Mutating a nanobody against a Pelotomaculum endopeptidase

The surface this nanobody covers on gamma-D-glutamyl-L-diamino acid endopeptidase 1 from Pelotomaculum is rich in aromatic side chains. Helices and a strand present tyrosine, phenylalanine and tryptophan rings, while nearby loops offer serines, charged groups and exposed backbone. All structures and outcomes here are computed predictions rather than measurements, and real binding may differ.

Target sequence: MLQTNPCPPGSSTYTVMAGDSLYLISEKLNVPFTLLYAANRGVDPSNLQIGQVLCIPPNPCTGNTYPLVIEEGFTLSQIGIWYGLTVEEIIAANPGVDPDNLQVGQILCLPVKKR

Starting nanobody: DVQLVESGGGLVQPGGSLRLSCAASGRDLSNGGVGWFRQAPGKEREFVVAIFVSMIMNDAVSLEGRFTISRDNAKNTVYLQINSLRPEDTAVYYCASADRYNEEEFKREDDYDYWGQGTLVTVSS

This is the structural model for those sequences.
């Protein structure tokens, strides 16, 4: 079954091959997994179909950062807990972010921390 | 201290189903990735599936759609539903929890900080 084409602006496409998973595709195409997942939410990640067409979104984040796509109810405080970052670190990596007004679908670029 | 306890394993017929549970104490499972691994006799432990906030992280084992992960935050418990069981699914199944989320580090044992003791699933032939 083929996905219809409501991809995010600037996306390319990829046709699922045998043995693919979303994660393997993200590695193969060098696209952050979170962006690939968010661009293809109607796809069942546990049951990809050979021939299925996926959206491959552009990555707006640079350097040593990792994109996070904002969902309903996310706050910078909770994101900080989840990723081991202070709110100040998140703001510094995302100039102009309004900490009180995150939008669903907004992309934050999170500093990568080593464990 | 943090403890993860898997349950729900047992002996099942081919084509049957099981629901495995991973209950945690000492840590809120919603604050980091939770994964399921399995180890068949004589084999290396292999990644099955993980859940990160709302994302499901699949790889080769879970690609056939027979494995469904879910989370009940009120019970601090993660589940693995295994359907259409086959003899090759016979393994000890392990739950693992990471201290944080990192969506690029979920398939390796070293990506997880806490491990349960495992629950045995045997599929008769």
């Amino acid at each position: 079954m083929l996905q219809t084409n409501p991809c995010p602006p600037g996306s390319s496409t990829y046709t699922v091959m045998a043995g693919d998973s979303l994660y393997l595709i993200s590695e193969k195409l060098n696209v952050p997994f979170t962006l690939l997942y968010a661009a293809n939410r109607g796809v069942d990640p546990s049951n990809l179909q050979i021939g299925q067409v996926l959206c491959i979104p552009p990555n707006p984040c640079t350097g040593n950062t990792y994109p996070l796509v904002i969902e309903e109810g996310f706050t910078l405080s909770q994101i900080g807990i989840w990723y081991g970052l202070t709110v100040e670190e998140i703001i510094a990596a995302n100039p102009g972010v309004d900490p009180d007004n995150l939008q669903v679908g907004q992309i934050l670029c999170l500093p990568v921390k080593k464990r | 201290d943090v403890q993860l306890v898997e349950s729900g394993g047992g002996l099942v017929q081919p084509g049957g189903s099981l629901r495995l549970s991973c209950a945690a104490s000492g840590r809120d499972l919603s604050n980091g990735g939770v994964g399921w691994f399995r180890q068949a006799p004589g084999k290396e432990r292999e990644f099955v599936v993980a859940i990160f906030v709302s994302m499901i992280m699949n790889d080769a084992v879970s690609l056939e759609g027979r494995f469904t992960i879910s989370r009940d935050n009120a019970k601090n418990t993660v589940y693995l539903q295994i359907n259409s069981l086959r003899p090759e699914d016979t393994a000890v199944y392990y739950c693992a929890s990471a201290d944080r989320y990192n969506e690029e580090e979920f398939k390796r044992e070293d990506d997880y900080d806490y491990w349960g003791q495992g629950t045995l699933v045997t599929v008769s032939s």

Numbering runs sequentially along each chain, without an antibody scheme. At the start, the binder's CDR2 loop reaches target Phe33, Tyr37, Ser46 and Glu71, and CDR3 lies against target Tyr23, Tyr66, Trp82 and Tyr83. Each design is made from the best one so far, the incumbent.

The first design combines N31H in CDR1 with Y101F, N102G and K107P in CDR3. Binder Asn31 grazes target Trp82, Tyr101 rests on target Trp82 and Tyr83, Asn102 has no steady partner, and Lys107 lies on target Tyr23. Under these mutations, the interface is predicted to become stronger, and all four are kept. Phe101 retains the packing and a backbone hydrogen bond with target Trp82, so the hydroxyl seems dispensable. Pro107 still meets target Tyr23, while His31 and Gly102 make only light contact. Glycine and proline may reshape the loop, but no single mutation can be credited.

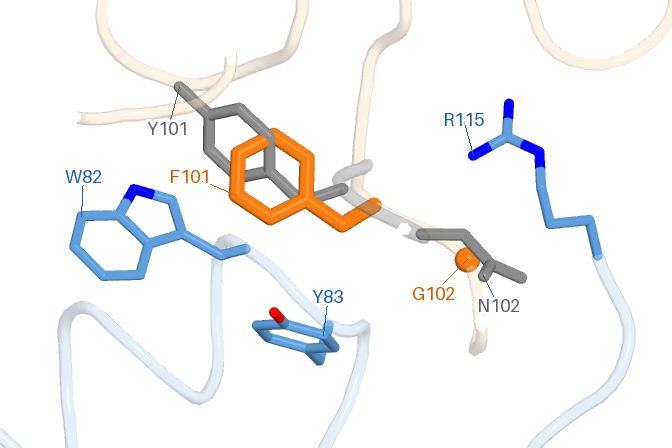
Y101F and N102G beside target Trp82, Tyr83 and Arg115, with old side chains gray, new ones orange and target residues blue. Throughout, dashed lines are the polar contacts of just the one model drawn; the description keeps to bonds found in a majority of the models.

Next come S54K, N58T and E104S. In CDR2, Ser54 hydrogen-bonds to target Tyr37 and Glu71, and Asn58 to target Ser21 and the Ser46 backbone. In CDR3, Glu104 leans on target Tyr66, near the like-charged Glu27. If tested, this design is expected to come out far behind the incumbent. Lys54 loses both bonds, Thr58 bonds to the target's Pro45 backbone instead, and Ser104 stays on target Tyr66. Disrupted CDR2 bonding plausibly outweighs any relief of repulsion.

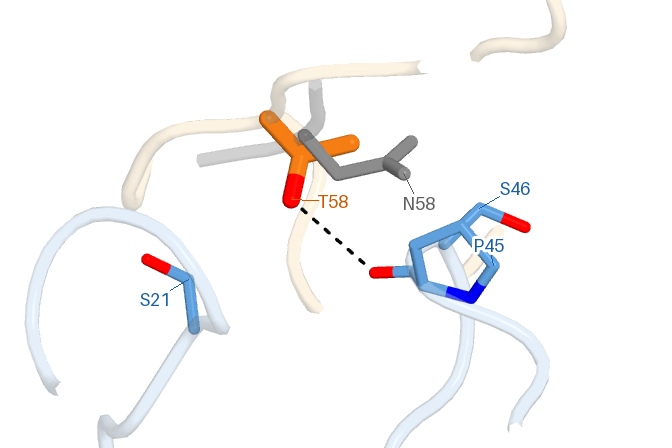
N58T with target Ser21, Pro45 and Ser46.

N58Y alone replaces the same asparagine, which also nestles against target Pro45 and Ser46. The variant is predicted to engage the target much less strongly than the incumbent. Tyr58 keeps that packing but neither hydrogen bond, and binder Ser54 loses its backbone bond to target Tyr37. This site appears to need asparagine's compact polar geometry more than added surface.

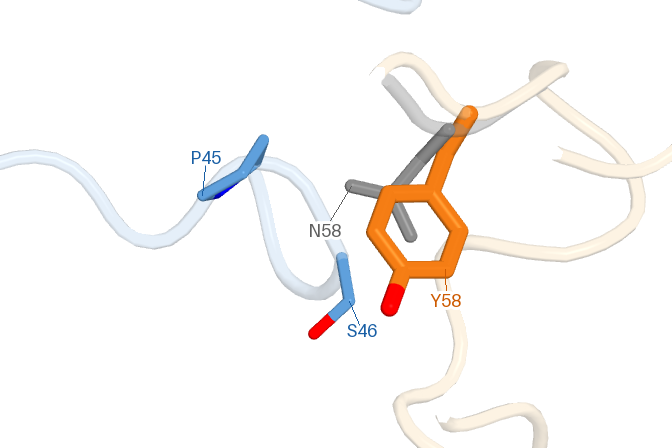
N58Y with target Pro45 and Ser46.

The next design carries I56L, E104D and P107K. In CDR2, Ile56 bonds through its backbone to target Tyr37, while binder Glu104 and Pro107 touch target Tyr66 and Tyr23, respectively. Applied to the incumbent, the set strongly disfavors predicted binding. The binder has no reliable placement, so contacts cannot explain the loss. Even conservative changes in branching or length may unsettle a loop.

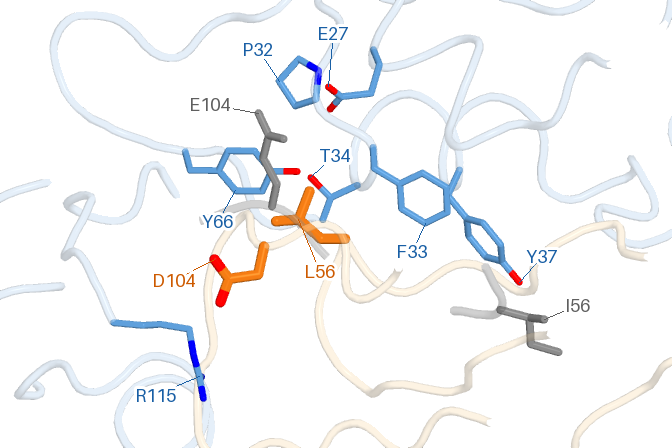
I56L and E104D laid onto the earlier design's pose, near target Glu27, Phe33, Tyr37 and Tyr66.

H31N, G33L and D111E act at the periphery. In CDR1, His31 brushes target Gln78 and Trp82 and Gly33 has no steady contact, while Asp111 in CDR3 skims target Arg115. Their computed effect on binding is about neutral, and the incumbent stays. Asn31 now sits against target Trp82, Glu111 forms a salt bridge with target Arg115, and Leu33 finds no partner. An exposed salt bridge may gain little because water competes for both charges.

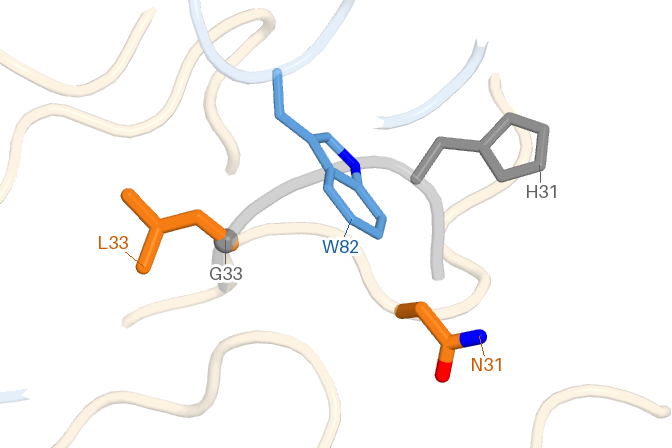
H31N and G33L near target Trp82, with the old binder laid onto the new pose.

S54N, I56Y, N58V and R100K follow. The three CDR2 residues supply hydrogen bonds to target Ser21, Tyr37, Ser46 and Glu71, and Arg100 in CDR3 lies against target Tyr83 and Arg115. Under these mutations, the modelled interface becomes far weaker. No dependable pose emerges. Valine cannot hydrogen-bond through its side chain and tyrosine adds bulk, but the cause remains unresolved.

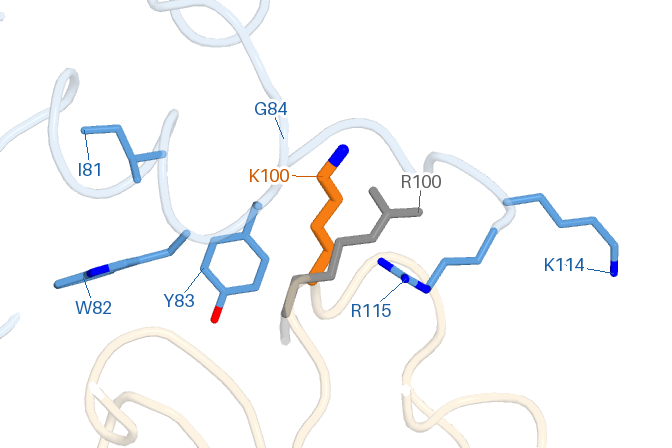
R100K with target Trp82, Tyr83, Lys114 and Arg115.

D59R reverses the charge of a CDR2 aspartate in faint contact with target Ser21 and Leu24. If tested, it is predicted to finish far behind the incumbent. Arg59 reaches target Tyr23 and binder Ile56 gains contact with target Pro45, but binder Asn58 loses its packing on target Pro45 and Ser46. The long side chain may win its contact by displacing its neighbor.

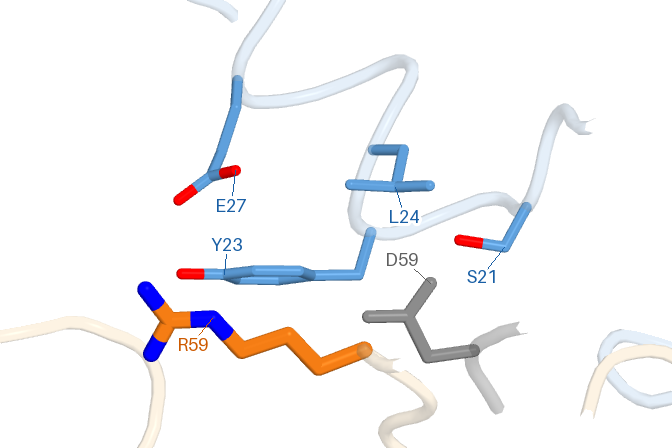
D59R with target Ser21, Tyr23, Leu24 and Glu27.

Another design joins M55F in CDR2 to D111Y and D113S in CDR3. Met55 lies across target Thr34 and Tyr37, Asp111 grazes target Arg115, and Asp113 has no steady partner. This variant is expected to engage the target far more weakly than the incumbent. Phe55 adds contact with target Phe33, but binder Ile56 loses its backbone bond to target Tyr37, and neither Tyr111 nor Ser113 holds a contact. A rigid ring shifting CDR2 could be responsible, as could the loss of negative charge near target Arg115.

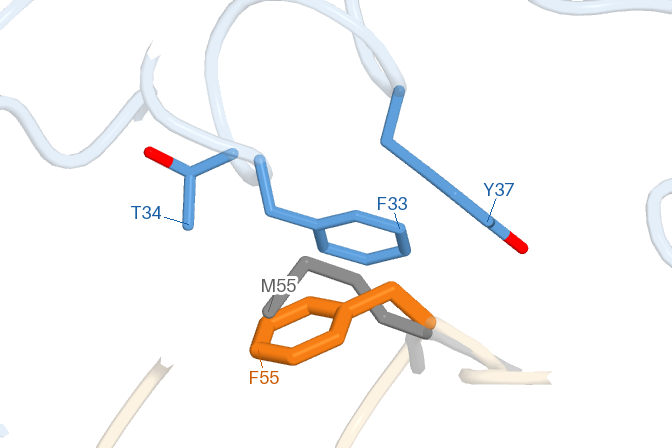
M55F with target Phe33, Thr34 and Tyr37.

V53I, E103K and F106Y come next. Val53 in CDR2 sits against target Phe74 and Trp82. In CDR3, Glu103 brushes target Tyr66 and Val112, and Phe106 has no steady contact. Applied to the incumbent, these mutations favor predicted binding, and all three carry forward. Ile53 extends its packing to target Tyr83, Lys103 settles on target Tyr66, and Tyr106 remains unengaged. Better nonpolar packing may outweigh the backbone bond that binder Ser54 loses to target Tyr37, though the contributions cannot be separated.

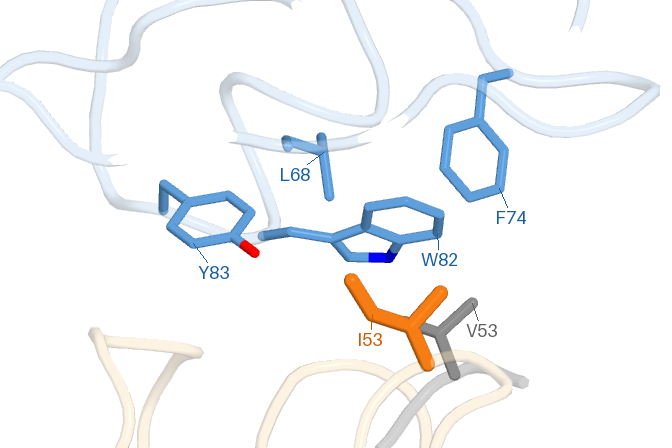
V53I with target Leu68, Phe74, Trp82 and Tyr83.

The following design makes S54G, M55I, I56V and E104D. Ser54 bonds to target Glu71, Met55 covers target Thr34 and Tyr37, Ile56 now only skims the surface, and Glu104 rests on target Tyr66. The predicted effect on binding is strongly negative. With no trustworthy pose, the explanation is tentative: glycine removes a bonding hydroxyl, and the other replacements all have less reach or volume.

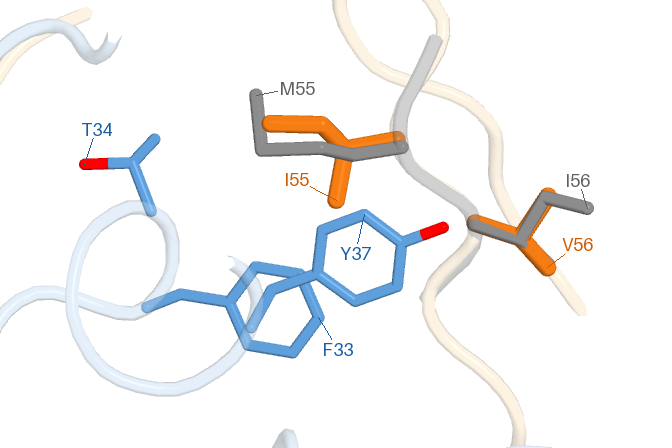
M55I and I56V with target Phe33, Thr34 and Tyr37.

P107F replaces the CDR3 proline resting on target Tyr23. Under this mutation, the interface is expected to become weaker. Phe107 still meets that tyrosine, but binder Asn58 loses its packing against target Pro45. The larger ring may nudge the binder out of position, or the loop may miss proline's rigidity.

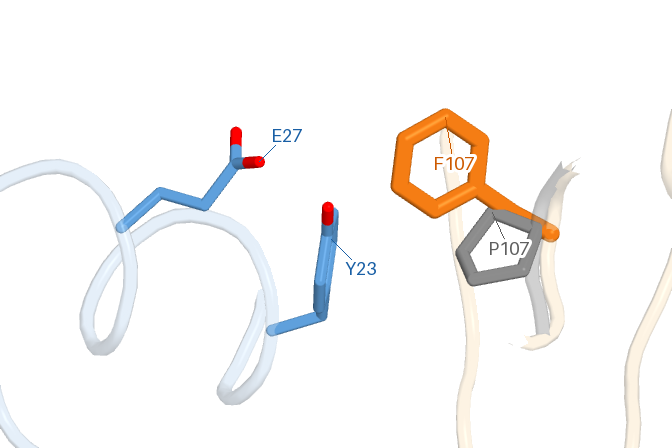
P107F with target Tyr23 and Glu27.

S54E, I56L and D59Q all fall in CDR2. Ser54 bonds to target Glu71, Ile56 lightly touches target Phe33, Tyr37 and Pro45, and Asp59 grazes target Ser21, Tyr23 and Leu24. If tested, the design should, by prediction, fall far behind the incumbent. Its placement is too uncertain to read contacts from. Repulsion between the new Glu54 and target Glu71 is one plausible cause.

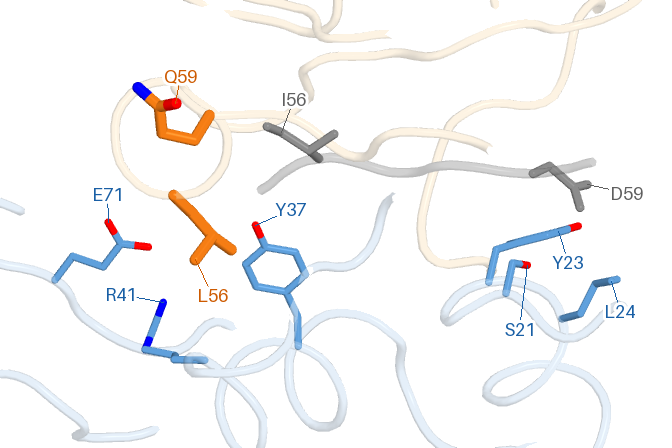
I56L and D59Q laid onto the earlier design's pose, near target Ser21, Tyr23, Tyr37 and Glu71.

A98R lengthens a CDR3 alanine that has no steady target contact. The variant is predicted to engage the target more strongly than the incumbent, and takes its place. Arg98 lies close to target Arg115, a pairing of like charges that does not explain the gain. An indirect effect on the shape of CDR3 is possible.

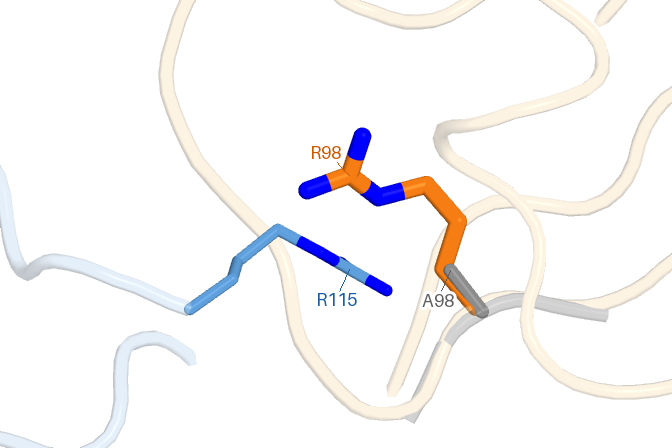
A98R with target Arg115.

S54I, I56S, G102V and P107A span CDR2 and CDR3. Ser54 bonds to target Glu71, the Ile56 backbone again bonds to target Tyr37, Gly102 brushes target Tyr83, and Pro107 lies on target Tyr23. Applied to the incumbent, the combination heavily disfavors modelled binding. No clear pose is available to show why. Losing the serine hydroxyl at 54 or changing the backbone preferences of CDR3 could each contribute.

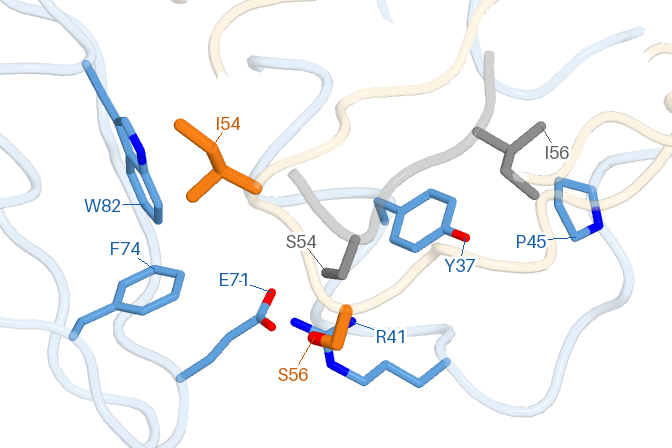
S54I and I56S laid onto the earlier design's pose, near target Tyr37, Pro45, Glu71 and Trp82.

R98Y exchanges the binder arginine near target Arg115 for an uncharged ring. Its computed effect on binding is strongly negative. Tyr98 hardly reaches that residue. Elsewhere, binder Phe52 moves from target Phe33 to Trp82 and Tyr83, binder Asp59 loses a hydrogen bond to target Ser21, and framework Leu63 leaves target Asp20. These scattered changes suggest that position 98 influences how the whole binder sits.

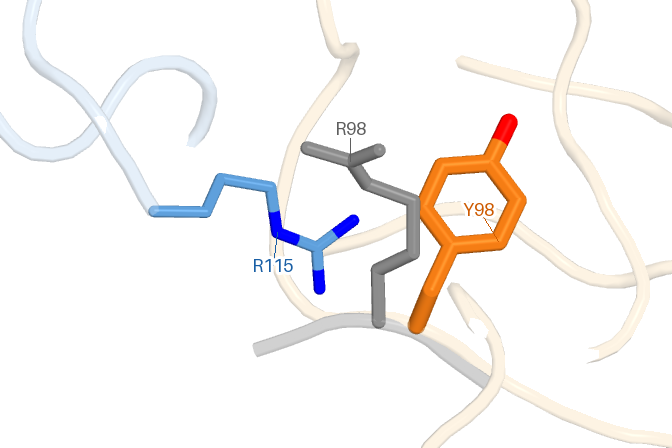
R98Y with target Arg115.

I56R, D59N, F101Y and E104V are tried together. Ile56 and Asp59 bond to target Tyr37 and Ser21, respectively, Phe101 lies against target Trp82 and Tyr83, and Glu104 touches target Tyr66. Under these mutations, the interface is predicted to become much weaker. The binder cannot be placed reliably, leaving the cause open. Tyr101 makes the same contacts in the starting design as Phe101 does later, so the other three are likelier suspects.

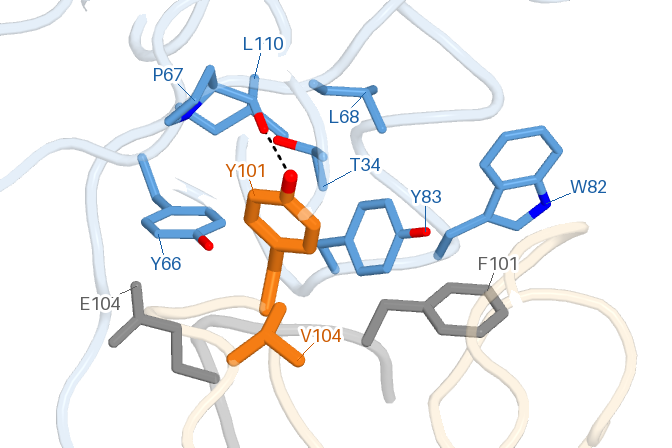
F101Y and E104V with target Thr34, Tyr66, Trp82 and Tyr83.

The best design overall is the incumbent established by A98R, which is predicted to bind far better than the start. It carries N31H, V53I, A98R, Y101F, N102G, E103K, F106Y and K107P.

Final nanobody: DVQLVESGGGLVQPGGSLRLSCAASGRDLSHGGVGWFRQAPGKEREFVVAIFISMIMNDAVSLEGRFTISRDNAKNTVYLQINSLRPEDTAVYYCASRDRFGKEEYPREDDYDYWGQGTLVTVSS

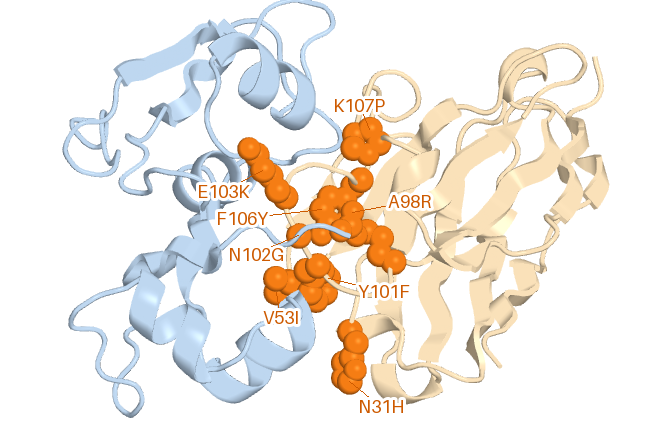
The whole final complex, with the target pale blue, the binder pale orange and side chains that differ from the start as orange spheres.

The predictions favor a binder that covers this target's aromatic rings with well-fitted side chains: Ile53 and Phe101 on target Trp82 and Tyr83, flexible Met55 on target Tyr37, Met57 on target Tyr23 and Phe33, and compact Pro107 on target Tyr23. The long side chains of binder Lys103 and Glu104 cover target Tyr66. Arginine is preferred to alanine or tyrosine at binder position 98 despite the nearby target Arg115, which forms a salt bridge with binder Asp113 in the final model.

They also favor preserving the hydrogen bonds of CDR2, with small polar Ser54, Asn58 and Asp59 facing target Glu71, Ser46 and Ser21, and the Ile56 backbone facing target Tyr37. Framework Gly65 adds a backbone bond to target Ser46. Bulky replacements at binder positions 58, 59 and 107 are best avoided, since each is disfavored on its own. Every design altering 54, 55, 56 or 104 also fares far worse in prediction, although none isolates those positions. Added contacts seem to be a poor trade when they disturb the fit of the binder around Asn58.